# Substitutions in a minibinder against a winged helix-turn-helix regulator

The target was a winged helix-turn-helix transcriptional regulator from Actinomycetes.

Target sequence: MKLLSRSAAEAYASWFRCVADPTRLQVLHALACELRPMRVGEVAEAVGIAQSTASVHLQRLLDDEFVLVDRSGTASWYLVNAACLEQFPQAADQVMGTLVGSIPLPDAEVEAPWHCRAEAMTTPL

Starting binder sequence: MRRLSRRERRRLRLARELARKAGRRIRERAEETGDEDDVEELLEIVLKQYLEVYGAENEEIIEEALQ

Modelled complex:
Amino acid sequence: MKLLSRSAAEAYASWFRCVADPTRLQVLHALACELRPMRVGEVAEAVGIAQSTASVHLQRLLDDEFVLVDRSGTASWYLVNAACLEQFPQAADQVMGTLVGSIPLPDAEVEAPWHCRAEAMTTPL
Amino acid sequence: MRRLSRRERRRLRLARELARKAGRRIRERAEETGDEDDVEELLEIVLKQYLEVYGAENEEIIEEALQ
């Protein structure tokens, strides 16, 4: 048995902290299930929350790159980050030892554009 | 022209598959709602956000997703 590296544990903990809010989980779920760009109003409607509330949660998800945003036009369009779709579901299974087979530990193979980043939390949330 | 590593090729394949799936969802939503005003913009956003890291060599993927 090989214990998680410190860097993998820090990355996974950061991901879990980001989603440790029921409303923010619902916001992320809406984007992941729809798998298309959505405006704040669409997200708010899908979850059943105020637009200001949806905006706060989208910003938190954006800060940790669970979602990405396009602001090139007149509207902001949010889309779930493909790297997180690939990597986040396996984190809980790896921690609990229920993953069939093994997955690579991320510390040696991390590339920023294609990885859910574990950022140091330097910005108040 | 730089050759892609095995890891980079796998990531490109996954990105292409996700972009195609997102493109289908965009078109399905437009058909369901009868609102096609944003379809081209949304397709471009998906390609940019999912395939941006792979640079100019992704032109075929961009054209395929827009079909």
């Amino acid at each position: 048995m090989k214990l998680l590296s410190r860097s993998a544990a820090e990355a996974y903990a950061s991901w879990f902290r980001c989603v440790a809010d029921p409303t923010r989980l619902q916001v992320l779920h809406a984007l992941a299930c729809e798998l298309r760009p959505m405006r704040v109003g669409e997200v708010a409607e899908a979850v059943g929350i105020a637009q200001s509330t949806a905006s706060v949660h989208l910003q938190r998800l954006l800060d940790d790159e669970f979602v990405l945003v396009d602001r090139s036009g007149t509207a902001s369009w949010y889309l779930v980050n493909a790297a997180c779709l690939e990597q986040f579901p396996q984190a809980a299974d790896q921690v609990m030892g229920t993953l069939v087979g093994s997955i690579p530990l991320p510390d040696a193979e991390v590339e920023a554009p294609w990885h859910c980043r574990a950022e140091a939390m330097t910005t108040p949330l | 022209m730089r050759r892609l590593s095995r890891r980079e090729r796998r990531r490109l394949r996954l990105a292409r598959e996700l972009a195609r799936k997102a493109g289908r969802r965009i078109r399905e939503r437009a058909e369901e709602t009868g609102d096609e005003d944003d379809v081209e913009e949304l397709l471009e956003i998906v390609l940019k956000q999912y395939l941006e890291v792979y640079g100019a060599e992704n032109e075929e993927i961009i054209e395929e997703a827009l079909q």

All structures and outcomes here were computed by structure prediction, and none was measured experimentally.

## Design 1: D38I/I45Y/V53W

D38I/I45Y/V53W scored below the starting binder, which remained the reference. Before these helix 2 substitutions, Asp38 lay against target Trp77, Ile45 touched target Pro37, Asp70 and Trp77, and Val53 had no consistent partner. The variant could not be placed reliably, so its contacts were unknown. Tyrosine may have been too bulky at position 45, but that effect was not isolated.

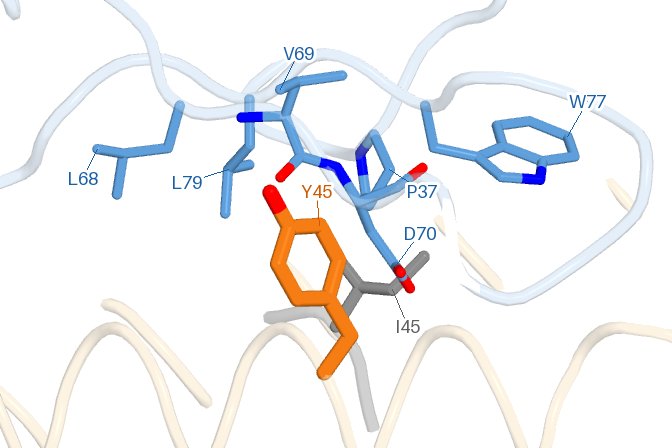
I45Y near target Pro37, Asp70, Trp77 and Leu79, with the old side chain in gray, the new one in orange and target residues in blue. Throughout, dashed lines are the polar contacts of just the one model drawn; the text goes by what most predictions agree on, which may be fewer bonds.

## Design 2: R7I/R25Y/I45R

With R7I/R25Y/I45R, predicted binding was much weaker, and the design was dropped. In helix 1, Arg7 had no regular target contact, while Arg25 formed a salt bridge and a backbone hydrogen bond with target Glu34. Tyrosine could not supply that charge, and arginine at 45 put a charge where isoleucine had met proline and tryptophan rings. Either might have mattered, but the binding mode was too uncertain to tell.

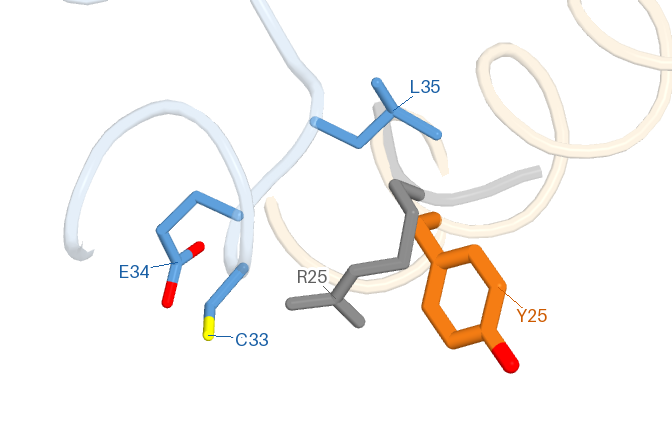
R25Y beside target Cys33, Glu34 and Leu35, with the variant overlaid on the earlier pose.

## Design 3: L18N/L42F/Y54F

L18N/L42F/Y54F scored far below the reference and was discarded. Binder Leu18 had touched target Ala82, binder Leu42 had rested on target Pro37 and Trp77, and binder Tyr54 had contacted and hydrogen-bonded to target Trp114. No dependable complex emerged. Asparagine made a hydrophobic contact position polar, and Phe54 lacked the hydrogen-bonding hydroxyl, but the cause remained unresolved.

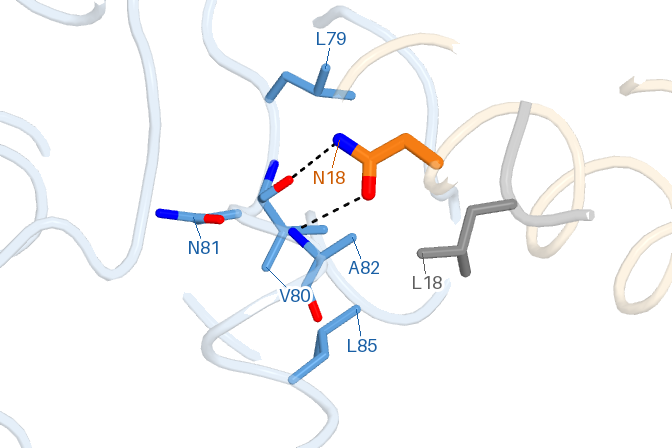
L18N near target Leu79, Val80, Asn81, Ala82 and Leu85.

## Design 4: L18I/K48R/Y54F

Predicted affinity was much lower for L18I/K48R/Y54F, so the starting binder stayed. Arginine preserved the charge with which Lys48, in helix 2, had paired with target Asp70. Isoleucine kept position 18 hydrophobic, although its branching near the backbone suits helices less well than leucine's shape. The placement was again uncertain. Like design 3, this one replaced both Leu18 and Tyr54, leaving their effects entangled.

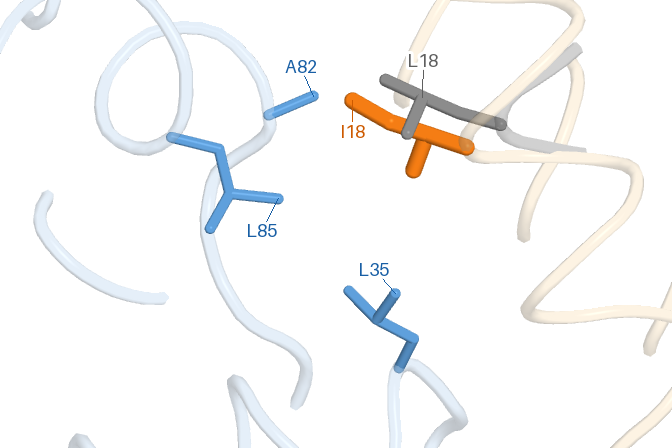
L18I near target Leu35, Ala82 and Leu85.

## Design 5: R29Y

R29Y improved the modelled interface and became the reference. Arg29, in helix 1, had sat against target Arg36, bringing like charges together. Tyrosine kept the contact, and the gain plausibly came from replacing repulsion with a neutral ring suited to lying against arginine.

The binder also shifted. Its Arg11 gained a salt bridge with target Glu86, and its Ile45 reached target Leu79. Binder Leu18, Gln49 and Tyr50 lost their respective contacts with target Ala82, the Val69 backbone and Leu79.

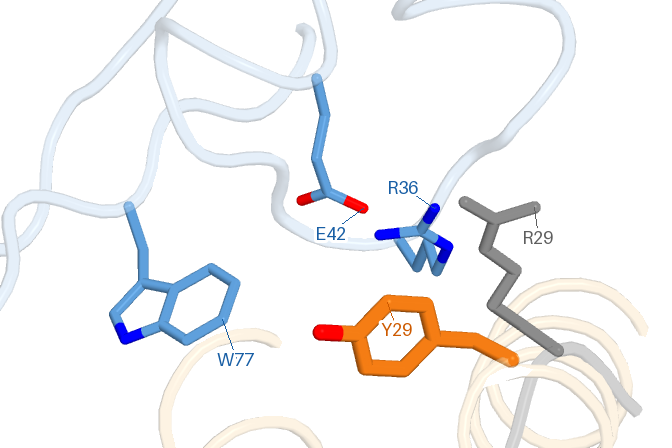
R29Y with target Arg36, Glu42 and Trp77.

## Design 6: A22Y/E41M/G55S

The modelled interface deteriorated sharply with A22Y/E41M/G55S, which was not retained. Ala22, in helix 1, had touched target Leu35, and Glu41, in helix 2, had hydrogen-bonded to target Trp77. Gly55 lay in a loop with no consistent partner. Tyrosine may have crowded the target, and methionine is a poor hydrogen-bond acceptor, but no trustworthy pose was available to check either idea.

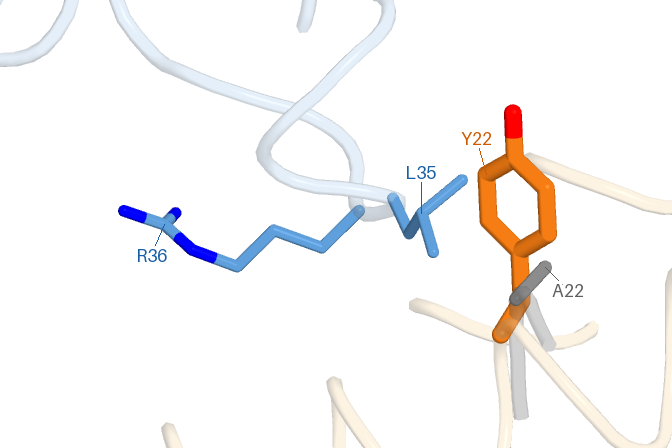
A22Y beside target Leu35 and Arg36.

## Design 7: Y54A

Y54A was predicted to be harmful and was rejected. In the reference, Tyr54 at the end of helix 2 only grazed target Ala82 and Glu86; alanine held no contact. The binder moved, separating its Ala22 from target Leu35 and its Val53 from target Ala83. The ring may therefore have helped seat the binder despite its light direct contact.

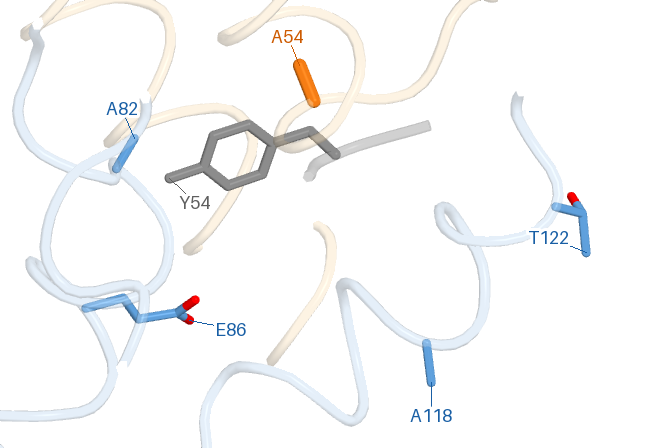
Y54A with target Ala82, Glu86, Ala118 and Thr122.

## Design 8: E41Q

Predicted binding was weaker with E41Q, and design 5 remained the reference. The hydrogen bond from Glu41 to target Trp77 gave way to a marginal contact, perhaps because an amide is a weaker acceptor than a carboxylate. The pose shifted too. Binder Leu18 regained target Ala82, and binder Tyr50 reached target Leu79 and the Val80 backbone. However, binder Arg11, Arg25 and Ile45 lost packing against target Glu86, Arg36 and Leu79, respectively.

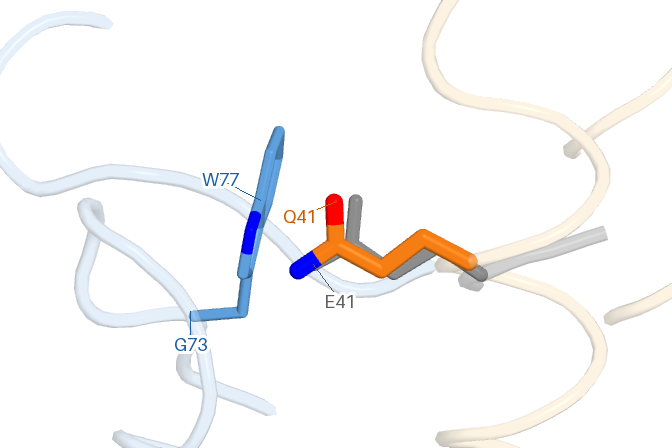
E41Q near target Gly73 and Trp77.

## Design 9: R25L/Y29L/Y54P

R25L/Y29L/Y54P gave a far lower predicted affinity and was set aside. The substitutions removed the charge that paired with target Glu34 and the ring that lay against target Arg36. They also put proline, a helix breaker, at the end of helix 2. Any of these could have contributed, and the model found no convincing placement.

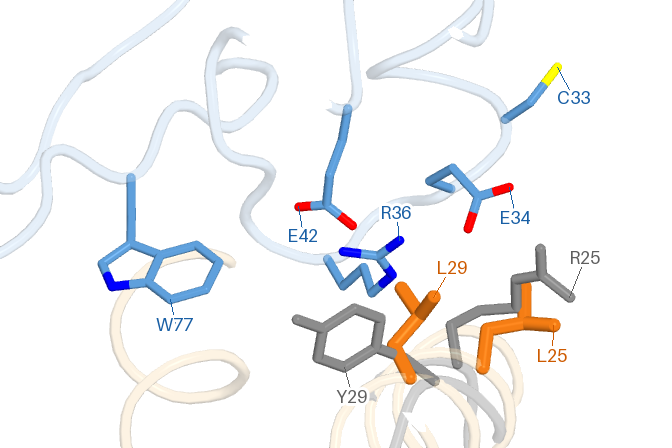
R25L and Y29L near target Glu34, Arg36 and Trp77, with the variant superimposed on the earlier pose.

## Design 10: R25K/E41Q/E52K

R25K/E41Q/E52K scored above the reference and replaced it. Lys25 still lay against target Glu34 and Arg36, but without arginine's salt bridge. Gln41 lost the hydrogen bond to target Trp77 and only brushed that residue and target Gly73. Position 52, in helix 2, had no regular partner before or after.

These contacts did not explain the gain. The net charge became more positive, which might have suited the site's acidic residues. Since E41Q alone had been unfavorable, its effect was probably outweighed or altered by the accompanying substitutions.

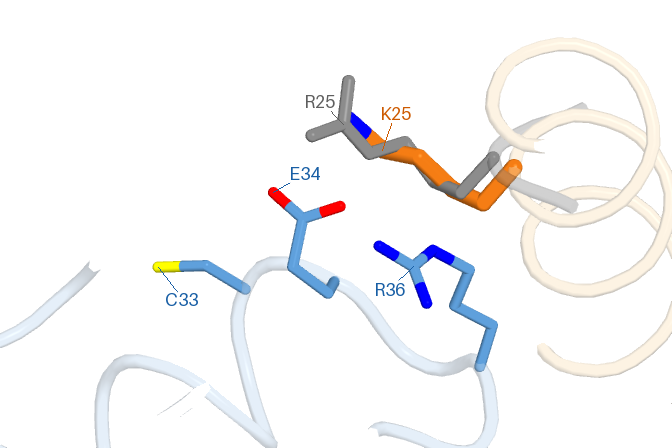
R25K beside target Cys33, Glu34 and Arg36.

## Design 11: A22S/E32R/Y54F

Predicted binding was stronger with A22S/E32R/Y54F, and all three substitutions were carried into the new reference. Where Ala22 had simply touched target Leu35, serine hydrogen-bonded to its backbone. Phe54 kept tyrosine's contact with target Ala82, and binder Ile26 gained one with target Arg36. In helix 1, Glu32 had lacked a partner, whereas Arg32 brought a like charge near target Arg36.

A small hydroxyl reaching the target backbone was a plausible source of the gain, though it was not tested alone. The Tyr54 hydroxyl appeared dispensable in this background.

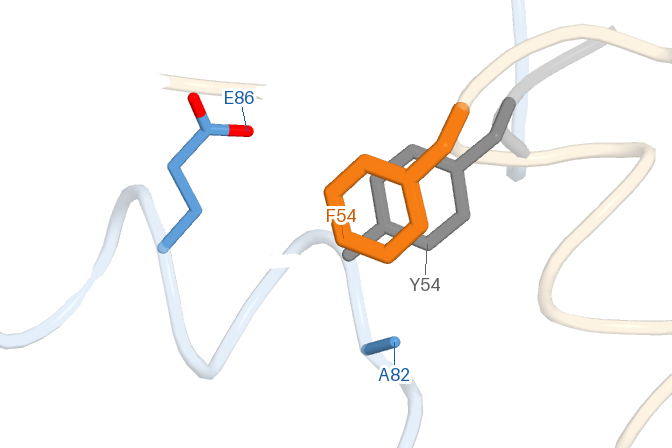
Y54F near target Ala82 and Glu86.

## Design 12: D38E/L51V/A56E

D38E/L51V/A56E was predicted to be harmless but offered no advantage, so the reference stayed. Asp38 had only skimmed target Trp77; the longer glutamate rested against it and formed a salt bridge with target Arg39. Binder positions 51, in helix 2, and 56, in a loop, remained without consistent contacts. Binder Ile26 lost target Arg36, which may have offset the new charge pair.

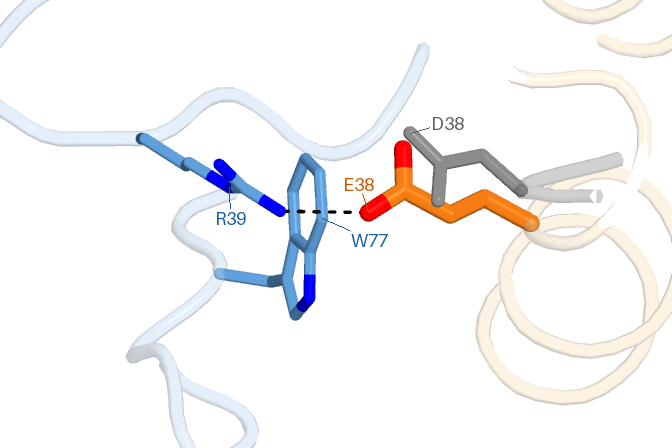
D38E with target Arg39 and Trp77.

## Design 13: L42F

L42F left predicted affinity essentially unchanged and was not adopted. Phenylalanine kept leucine's contacts with target Pro37 and Trp77 and added target Arg36. Binder Ser22 gained packing against target Leu35, while binder Ile26 lost target Arg36 and binder Val46 lost target Pro37. The larger ring seemed to take over contacts from its neighbors, with no net benefit.

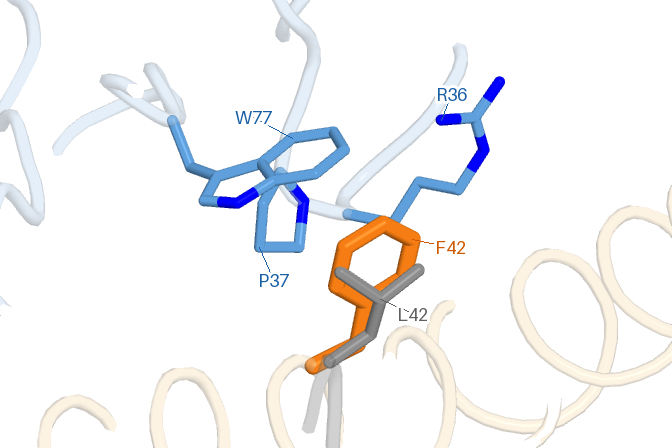
L42F among target Arg36, Pro37 and Trp77.

## Design 14: L14R/D38E/L51V

L14R/D38E/L51V scored level with the reference, which was kept. In helix 1, Arg14 preserved leucine's contact with target Glu86 and added a salt bridge, but binder Arg11 lost its own bridge to that glutamate. The acid had apparently just changed partners. Binder Leu18 also lost target Leu35. Glu38 again paired with target Arg39 and touched target Trp77, while Val51 had no regular partner.

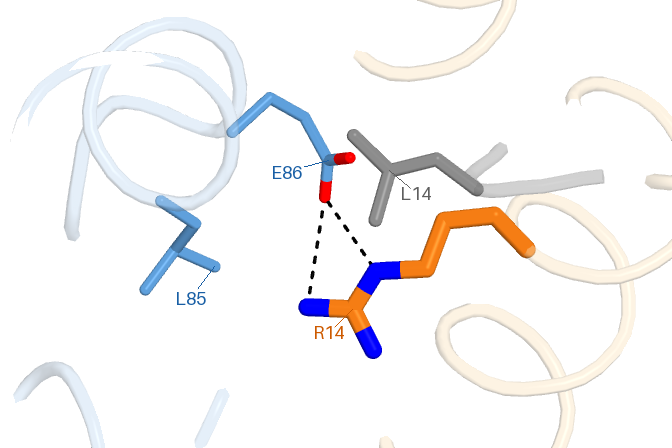
L14R beside target Leu85 and Glu86.

## Design 15: S22I/K52I/V53H

S22I/K52I/V53H was predicted to be very harmful and was discarded. Ile22 touched target Leu35 but could not make serine's backbone hydrogen bond. Ile52 removed a positive charge and, like lysine, held no target contact. His53 kept valine's contacts with target Ala82 and Ala83 and added a hydrogen bond to target Glu86.

Elsewhere, binder Ile26 lost target Arg36, and binder Gln49 lost its hydrogen bond to the target Val80 backbone. Crowding at position 22 would fit both this design and design 6, although neither isolated it.

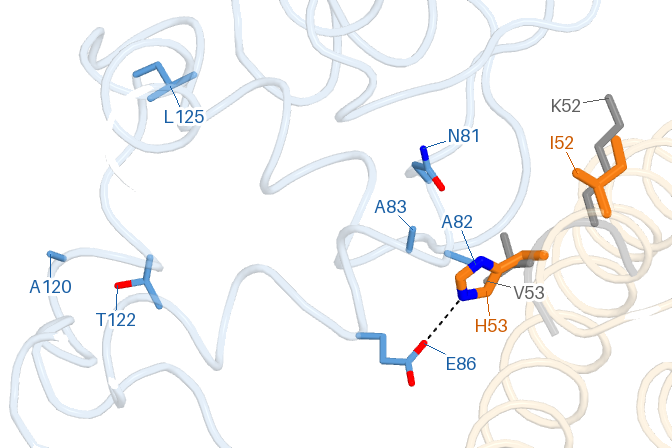
V53H and K52I near target Asn81, Ala82, Ala83 and Glu86.

## Design 16: L18M/K21I/I45F

The modelled interface deteriorated with L18M/K21I/I45F, leaving the reference in place. Met18 kept target Leu35 but lost leucine's contact with target Leu85. Ile21, also in helix 1, only grazed target Leu35, against which lysine had rested. Phe45 retained target Pro37, Asp70 and Leu79 but exchanged Trp77 for Val69.

The binder shifted, bringing its Ile26 from target Arg36 to Pro37 and its Tyr29 to target Glu42 and Trp77. Binder Leu14 lost target Glu86, and binder Gln49 lost its bond to the target Val80 backbone. The altered side-chain shapes may have fitted the surface less closely.

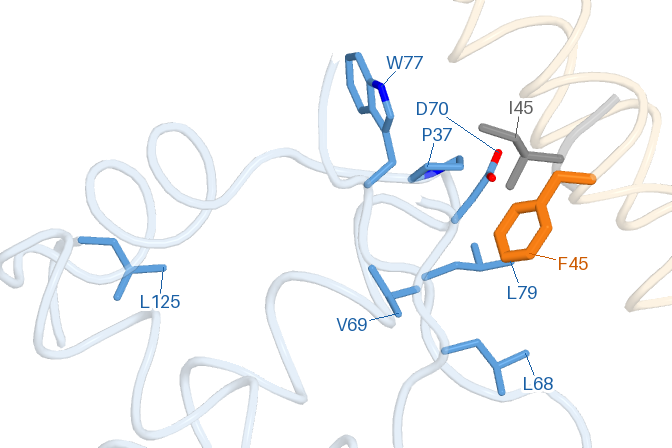
I45F near target Pro37, Val69, Asp70, Trp77 and Leu79.

## Design 17: K25R/Q41E/Q49H

Predicted binding was about the same with K25R/Q41E/Q49H, which was not taken forward. Arg25 kept lysine's contact with target Glu34, added target Arg36 and hydrogen-bonded to the target Cys33 backbone. Glu41 restored the hydrogen bond to target Trp77. In helix 2, His49 kept glutamine's contacts with target Leu68 and Leu79 and its bond to the Ala82 backbone. It lost the target Val80 backbone bond and packed against target Asn81 instead of Ala82. The gains and losses may have cancelled.

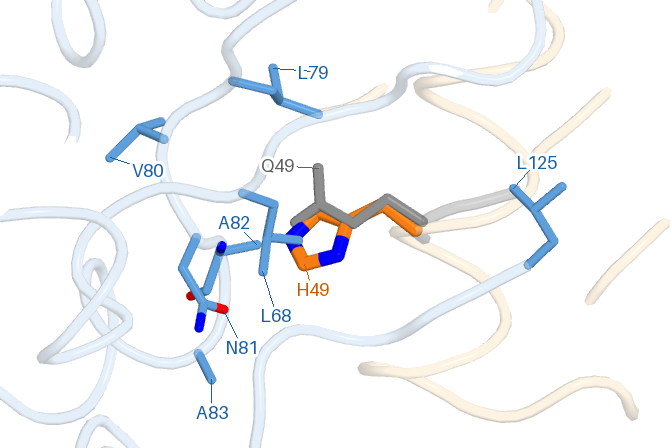
Q49H near target Leu68, Leu79, Val80, Asn81 and Ala82.

## The final design

The best binder was design 11, carrying A22S/R25K/Y29/E32R/E41Q/E52K/Y54F, with Tyr29 coming from the earlier R29Y substitution. It scored far above the starting binder, and its interface was predicted with confidence.

Final binder sequence: MRRLSRRERRRLRLARELARKSGRKIREYAERTGDEDDVEQLLEIVLKQYLKVFGAENEEIIEEALQ

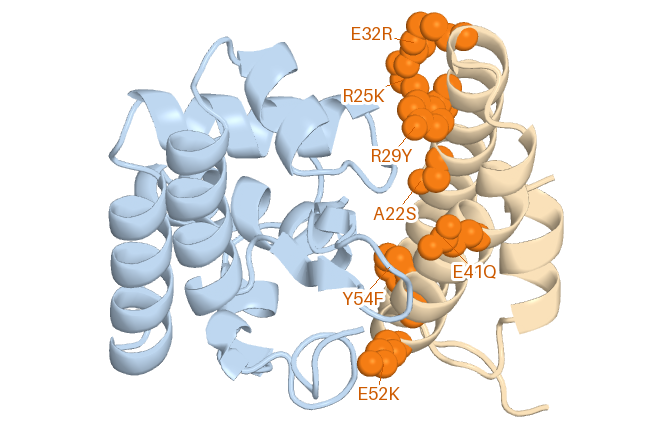
The final complex, with the target in pale blue, the binder in pale orange and side chains that differ from the start as orange spheres.

## What the predictions favor

Along binder helix 1, the predictions favored neutral tyrosine over arginine at 29, against target Arg36; this was the only gain traced to a single substitution. Less directly, they favored a small residue at 22, where serine reached the target Leu35 backbone, and lysine or arginine at 25, beside target Glu34. Leu18 and Lys21 covered target Leu35, and an arginine at 11 or 14 paired with target Glu86.

Along binder helix 2, hydrophobic Leu42, Ile45 and Val46 covered the target patch around Pro37, Trp77 and Leu79, with phenylalanine also tolerated at 42. Gln49 hydrogen-bonded to the target Val80 and Ala82 backbone, while Tyr50, Val53 and a ring at 54 surrounded target Ala82.

The predictions disfavored alanine at 54 and E41Q on its own. Designs that replaced Leu18 or Ile45, or put bulky residues at 22 or 53, all scored lower, though always with other substitutions present. Designs that added salt bridges from positions 14 or 38 lost contacts elsewhere and brought no predicted gain.